Fitting an antibody Fv to a BrnT family toxin

The site on this BrnT family toxin poses a mixed chemical problem: aromatic and aliphatic side chains lie among charged ones, mostly acidic. A binder has to cover the greasy patches without burying a charge that has no partner.

Target: MDYIKKKEFEWDEDKNSKCKKLRGFQFKDITNAFLDPHRCITPDTRHDYGEERFELLAKHDEILFVVIYTFREEAIRIISARKANEREKKRYKNHAHYG

Starting Fv: VH: EVQLVESGGGLVQPGGSLRLSCAASGFDFSIYTMHWVRQAPGKGLEWVAYINLYSGSIYYADSVKGRFTISADTSKNTAYLQMNSLRAEDTAVYYCARELFYSLPVGIAYWGQGTLVTVSS VL: DIQMTQSPSSLSASVGDRVTITCRASQSISYNLAWYQQKPGKAPKLLIYSERRLRSGVPSRFSGSRSGTDFTLTISSLQPEDFATYYCQQTKSPPLTFGQGTKVEIK

Folding the sequences together gives this model.
Amino acid sequence: MDYIKKKEFEWDEDKNSKCKKLRGFQFKDITNAFLDPHRCITPDTRHDYGEERFELLAKHDEILFVVIYTFREEAIRIISARKANEREKKRYKNHAHYG
Amino acid sequence: EVQLVESGGGLVQPGGSLRLSCAASGFDFSIYTMHWVRQAPGKGLEWVAYINLYSGSIYYADSVKGRFTISADTSKNTAYLQMNSLRAEDTAVYYCARELFYSLPVGIAYWGQGTLVTVSS
Amino acid sequence: DIQMTQSPSSLSASVGDRVTITCRASQSISYNLAWYQQKPGKAPKLLIYSERRLRSGVPSRFSGSRSGTDFTLTISSLQPEDFATYYCQQTKSPPLTFGQGTKVEIK
């Protein structure tokens, strides 16, 4: 898709710009990772963020990503995204998918 | 504006067949999951089937498996429910409906008005 | 298959009352639960998704919560327009089963 934001996704443009600069991809480039049928989604309870957050471990274009997200109104808000490390790649391969 | 319009309901004898249509507009039909949900008169909601138009995944409730077929024609923005070997217990209002998000199955947000199917001798 | 047991089947309450409706899943579904409101002759309306997220336009008097496999829909101060039947639905895996419904009648 050539849309900058997918209709149901949103994000902070400063965080998106930092991700592009530091990690070489934009949040719009990885929204299709959410469509990975083998994705792993877990609640992110590492900190009290004042809202529920979720961790998506999912592939797009043969690259495994870790995406932190939440829900805002009627949108999926991407908080951060990075490429998975080797431990996370193992977890993905061994994991049975849960919604 | 998301719109879903069901058609094709009517009176049919047990053992008969009927095809329901769901005309969709106001969104990119080709990437969403579409559902059929039915409600017998005076009864609760029963999920019937879905089709994920992006992946092609299809699932049915046990009560209709082998008798009903969900399909879609993306060139016409239309989903279908082919109902064969109809029984009296299939009598219901049939709703066509769409998920809130195309990427995450969190709930069914958009519903048509429903079309009544009556299976009676 | 995941069974959703909803209680009570009906209730009567006065305007201003706190109303709770419970839905129990037969196995863990984590946060994967939606709540719907249906008025006579109308299609259902999605109120809450992902256990407690309010859909846009839903009044803040509606809330959702979970304890294990028990889910609760709460209306903090019942209004006349809340007369309806309420359904839960598990959204974890097909078949995407609904609870049997709770009819809320206003005294």

Numbering runs sequentially along each chain, rather than by an antibody convention. All structures and outcomes here are computed, and none has been checked by experiment. Each mutant is compared with the baseline, the best design so far.

1. Heavy L104I and P105Q with light N32S give a large predicted loss. In CDR-H3, L104 rests against target F34, Y69, F71 and I76, while the other two sites contribute little. The mutant has no reliable pose; isoleucine's branching or the loss of proline's rigidity may disturb the loop.

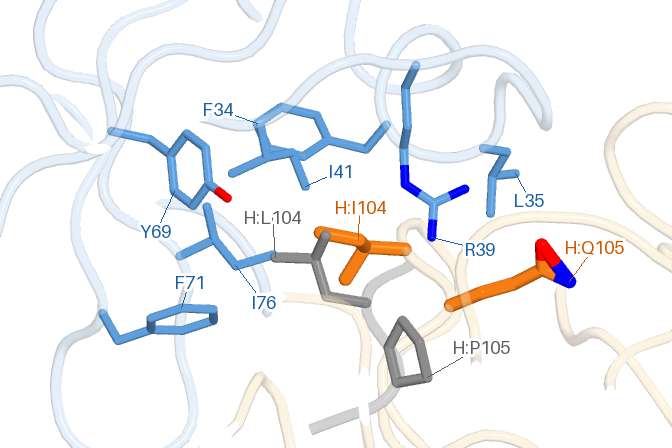
Heavy L104I and P105Q near target F34, Y69, F71 and I76, with old side chains gray, new ones orange and the target blue. Only one of the repeated predictions is pictured each time, with dashes for its possible hydrogen bonds; only those that persist from model to model count as bonds in the text.

2. Heavy Y32R, Y102R and L104M with light Y31E are predicted to be strongly deleterious. Heavy Y102 covers target E8 and L35, and light Y31 covers target P43 and F54. Replacing those rings with charges plausibly costs packing, and no convincing complex emerges.

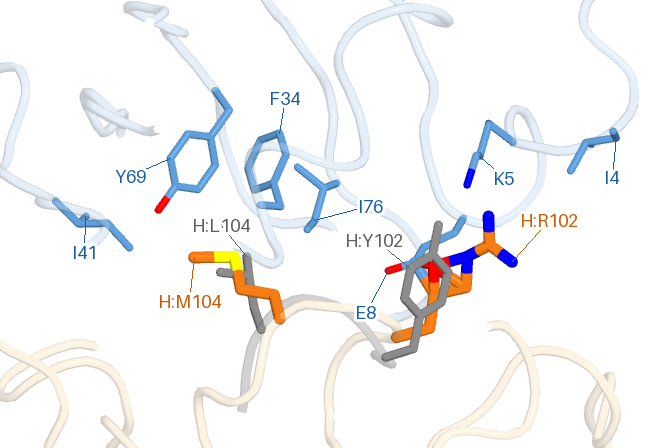
Heavy L104M and Y102R near target E8, F34, Y69 and I76.

3. Heavy F101K with light Y31N and L54V is computed to be very unfavorable. Heavy F101 nestles among target E8, F71, E74, A75 and I76. Lysine might suit the acids, but probably cannot fill the ring's place. The binding mode becomes uncertain.

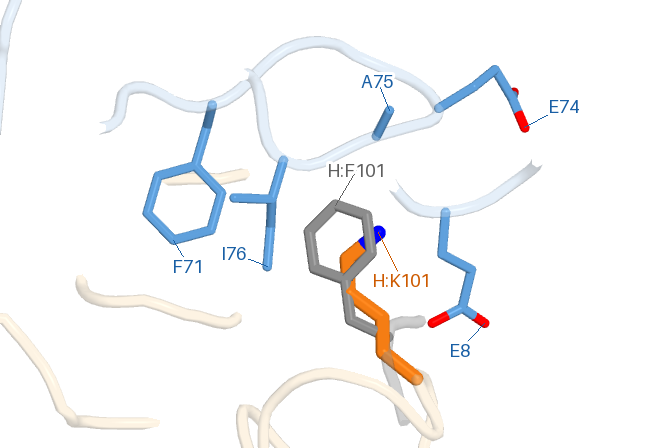
Heavy F101K beside target E8, F71, E74 and I76.

4. Heavy L100K, F101W and L104R bring another large predicted loss. L100 leans on target E74, and L104 faces a hydrophobic cluster where arginine seems ill suited. With no dependable pose, the three swaps cannot be separated.

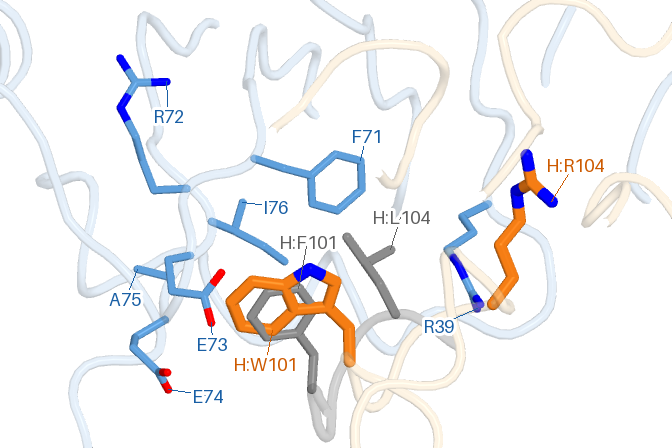
Heavy F101W and L104R near target R39, F71, E74 and I76.

5. Heavy Y102F, S103V and P105R with light R53F give a predicted gain and become the baseline. Heavy F102 keeps its backbone hydrogen bond to target E8 and adds target M1, I4 and K5. Heavy V103 gives up serine's bonds to target E8 but adds L35, while heavy R105 only grazes target G99. In CDR-L2, F53 trades a hydrogen bond to the target F71 backbone for packing across E52, F54 and F71. Broader nonpolar coverage may outweigh the lost bonds.

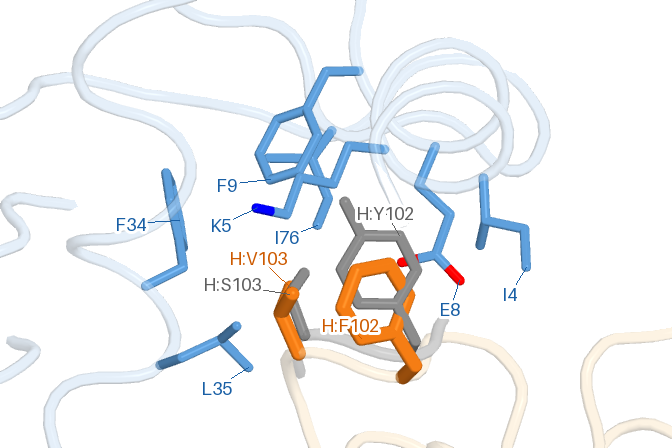
Heavy S103V and Y102F among target I4, E8, F9, F34 and L35.

6. Heavy N52S, S55L and R105N with light Y31R are predicted to be highly deleterious, leaving no trustworthy pose. The heavy positions have little target contact, whereas light Y31 now spans target I41, P43 and F54. Losing that ring is the natural suspect.

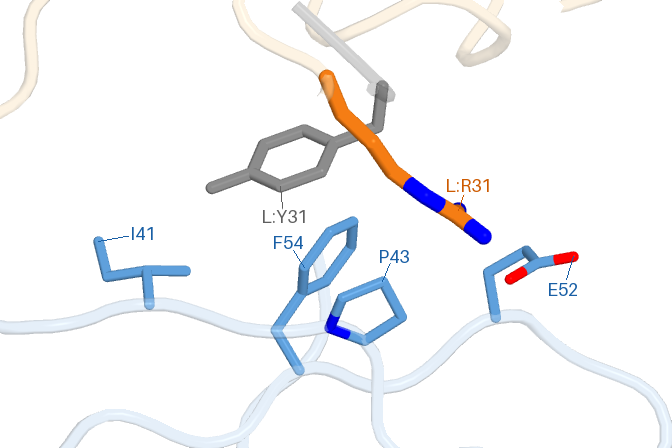
Light Y31R near target I41, P43 and F54.

7. Light I29V, S56K and S93M are predicted to be neutral, so none is kept. K56 adds a backbone hydrogen bond to target E74, M93 touches target Y98 as serine does, and V29 stays off the target. An extra bond evidently need not improve the prediction.

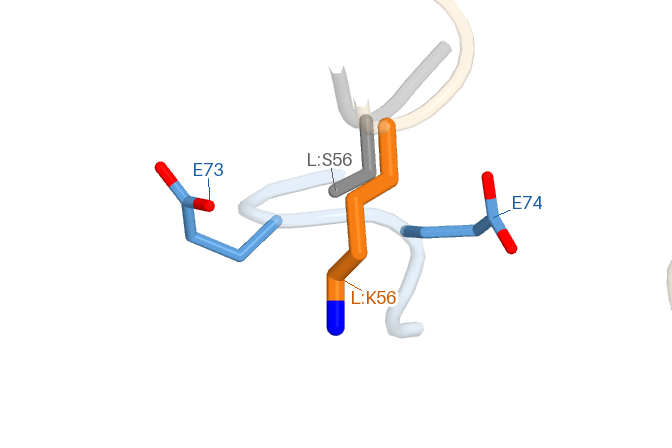
Light S56K beside target E73 and E74.

8. Heavy F102M with light S50L and R55H is computed to be strongly unfavorable. Heavy M102 no longer packs against target K5 or E8, and light H55 reduces a salt bridge with target E74 to a hydrogen bond. Light L50's added contact with target F71 apparently cannot compensate.

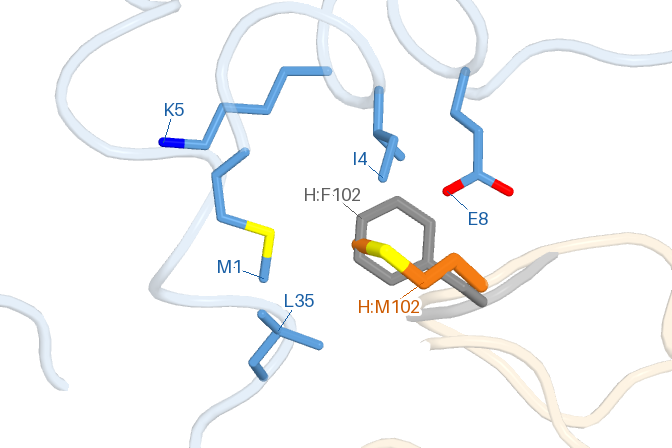
Heavy F102M near target I4, K5, E8 and L35.

9. Light S30F, R52V and F53W produce a large predicted loss. F30 finds no steady partner, V52 still touches target E52 but offers it no countercharge, and W53 loses target F54. Tryptophan may fit this ledge less well than phenylalanine.

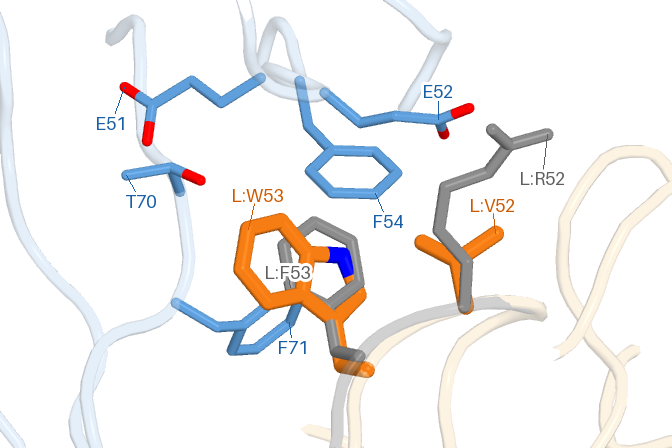
Light F53W and R52V near target E52, F54 and F71.

10. Heavy Y50V, F101Y and L104G are predicted to be severely deleterious, and the pose is unresolved. Y50 has no steady target contact, but glycine removes L104's packing against target F71 and I76. Y101 also brings a hydroxyl to a partly nonpolar pocket.

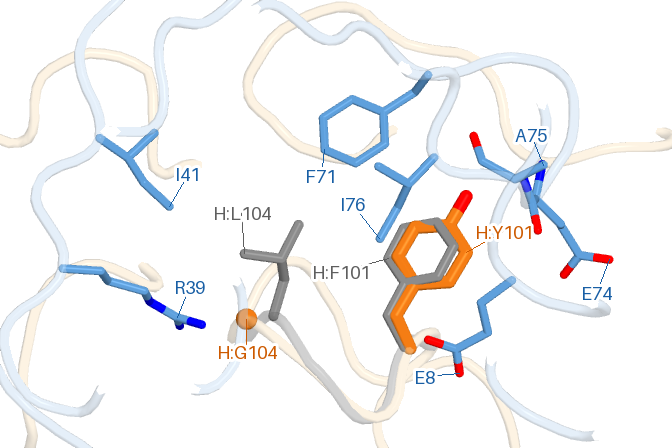
Heavy F101Y and L104G overlaid on the baseline pose, near target F71, E74 and I76.

11. Heavy F101Y with light Y49L and S50I also gives a large predicted loss. All three sites border target F71, with light Y49 packing against it from the framework. Reshaping them together may spoil the fit around that ring, and no reliable pose remains.

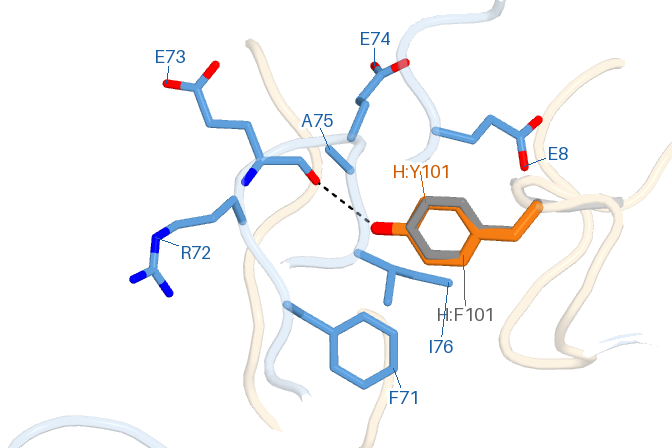
Heavy F101Y beside target F71, E74, A75 and I76.

12. Heavy D28Q and F101W with light Y49M and R52K are computed to be unfavorable. Heavy W101 keeps the pocket contacts and hydrogen-bonds to the target E74 backbone, and light K52 forms a salt bridge with target E52. However, light M49 only brushes target F71 and heavy Q28 loses target I4. The lost packing may matter more than the new bonds.

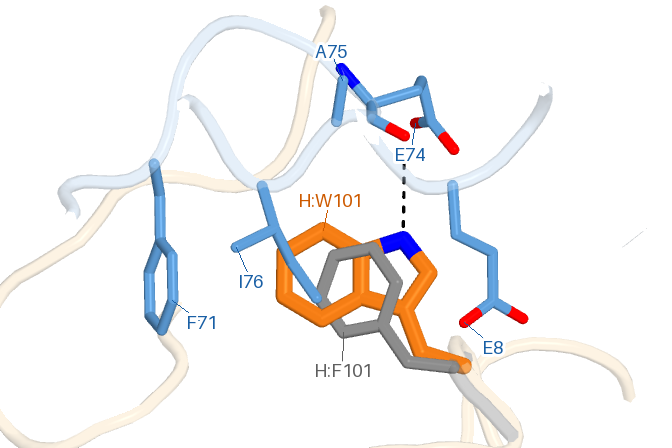
Heavy F101W among target E8, F71, E74 and I76.

13. For heavy S57N and F101Y with light Y49S and R55Y, the predicted loss is large. The light swaps remove a ring from target F71 and the charge that pairs with target E74. As with the earlier mutants carrying heavy F101Y, no credible pose emerges, though that swap is never tested alone.

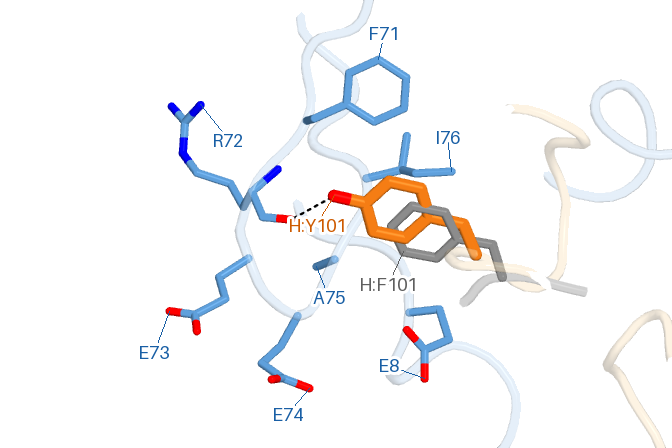
Heavy F101Y near target F71, E73, E74 and I76.

14. Heavy T33I with light E51Y and S56K is predicted to be beneficial and becomes the baseline. Light Y51 packs against and hydrogen-bonds to target E52, replacing an acid that sits near this like charge in the starting design. Light K56 again bonds to target E74, while heavy I33 makes no steady contact. Elsewhere, heavy L104 regains target F34 and heavy R105 bonds to the target Y98 backbone. Since light S56K was part of a neutral mutant, E51Y is the likelier contributor.

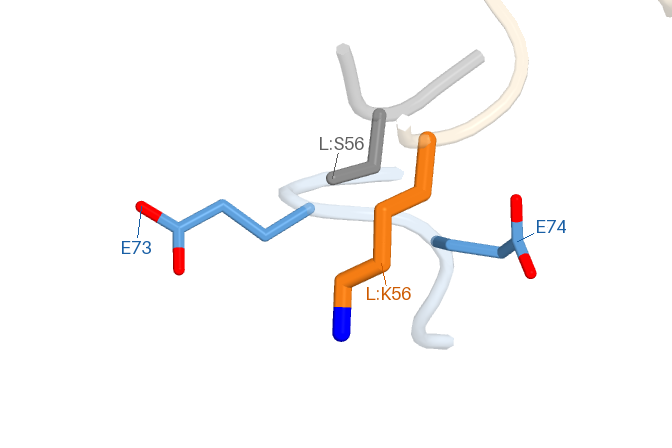
Light S56K next to target E73 and E74.

15. Heavy Y54V and L104P with light R55T are computed to be very unfavorable. Heavy V54 still reaches target L35, but heavy P104 loses target F34, and light T55 abandons the salt bridge to target E74. Heavy V103 also loses its backbone bond to target R39, suggesting that proline distorts the loop.

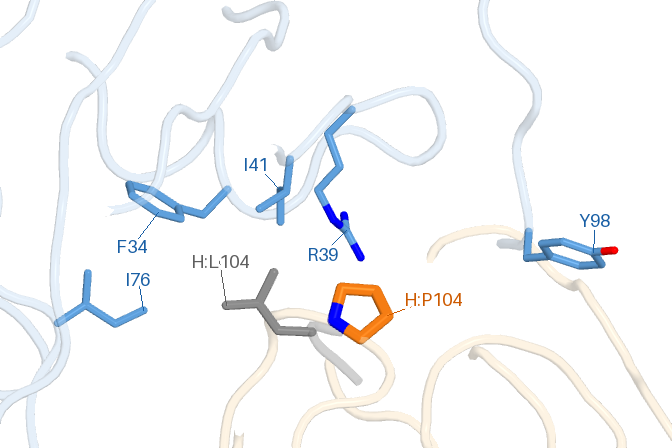
Heavy L104P near target F34, R39 and I76.

16. Heavy Y32R, Y54R and S55D give a predicted loss, despite a new salt bridge from R32 to target E8. R54 sets a charge against nonpolar target L35, D55 loses target P37, and heavy R105's bond to target Y98 disappears. These costs probably exceed the bridge's value.

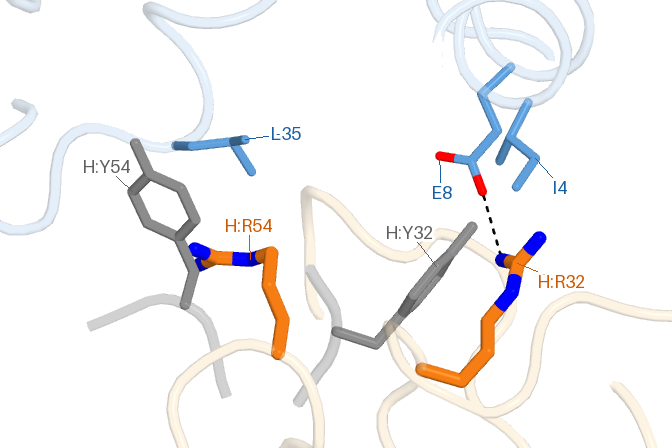
Heavy Y54R and Y32R near target I4, E8 and L35.

17. Heavy D28T and L53V with light S93M yield a predicted gain and are kept. Light M93 packs against target Y98, which serine no longer reaches in this baseline. Heavy T28 removes a negative charge near target D2, and heavy V53 has no steady contact. Either packing or reduced repulsion could help, but no swap is isolated.

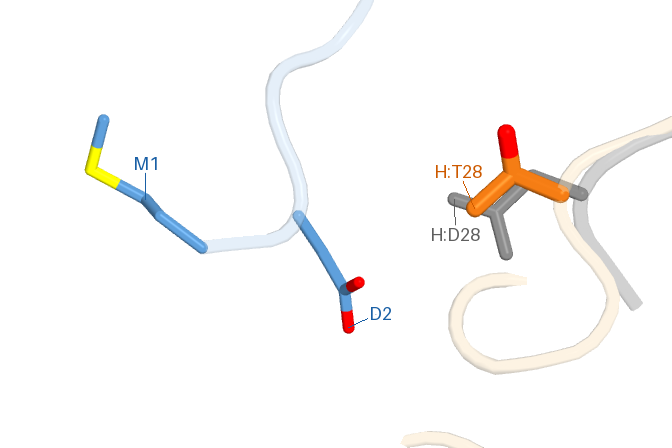
Heavy D28T beside target M1 and D2.

The best design combines mutants 5, 14 and 17, and shows a large predicted gain over the start with a confidently modelled interface.

Final Fv: VH: EVQLVESGGGLVQPGGSLRLSCAASGFTFSIYIMHWVRQAPGKGLEWVAYINVYSGSIYYADSVKGRFTISADTSKNTAYLQMNSLRAEDTAVYYCARELFFVLRVGIAYWGQGTLVTVSS VL: DIQMTQSPSSLSASVGDRVTITCRASQSISYNLAWYQQKPGKAPKLLIYSYRFLRKGVPSRFSGSRSGTDFTLTISSLQPEDFATYYCQQTKMPPLTFGQGTKVEIK

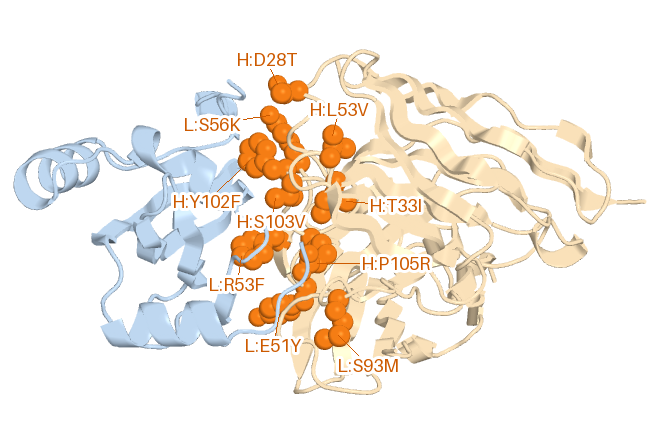
The final complex, with the target pale blue, the binder pale orange and side chains that differ from the start as orange spheres.

For this target, the predictions favor a hydrophobic CDR-H3: heavy F101 against target F71, A75 and I76, heavy F102 against target I4, F9 and L35, heavy V103 on target L35, and heavy L104 on target F34. They also favor light-chain aromatics, with Y31 over target P43 and F54, and Y49 and F53 around target F71. The acids are matched by light R55 at target E74 and light Y51 and R52 at target E52. At the target's tail, light M93 covers Y98 and heavy R105 bonds to the backbone.

Because swaps always come in groups, the cautions are inferences. Every mutant that replaces heavy F101 or L104, or light Y31, Y49 or R55, is predicted to be deleterious, even with a similar side chain. The predictions also argue against placing charges on the nonpolar patches, or giving up packing to gain one more polar bond.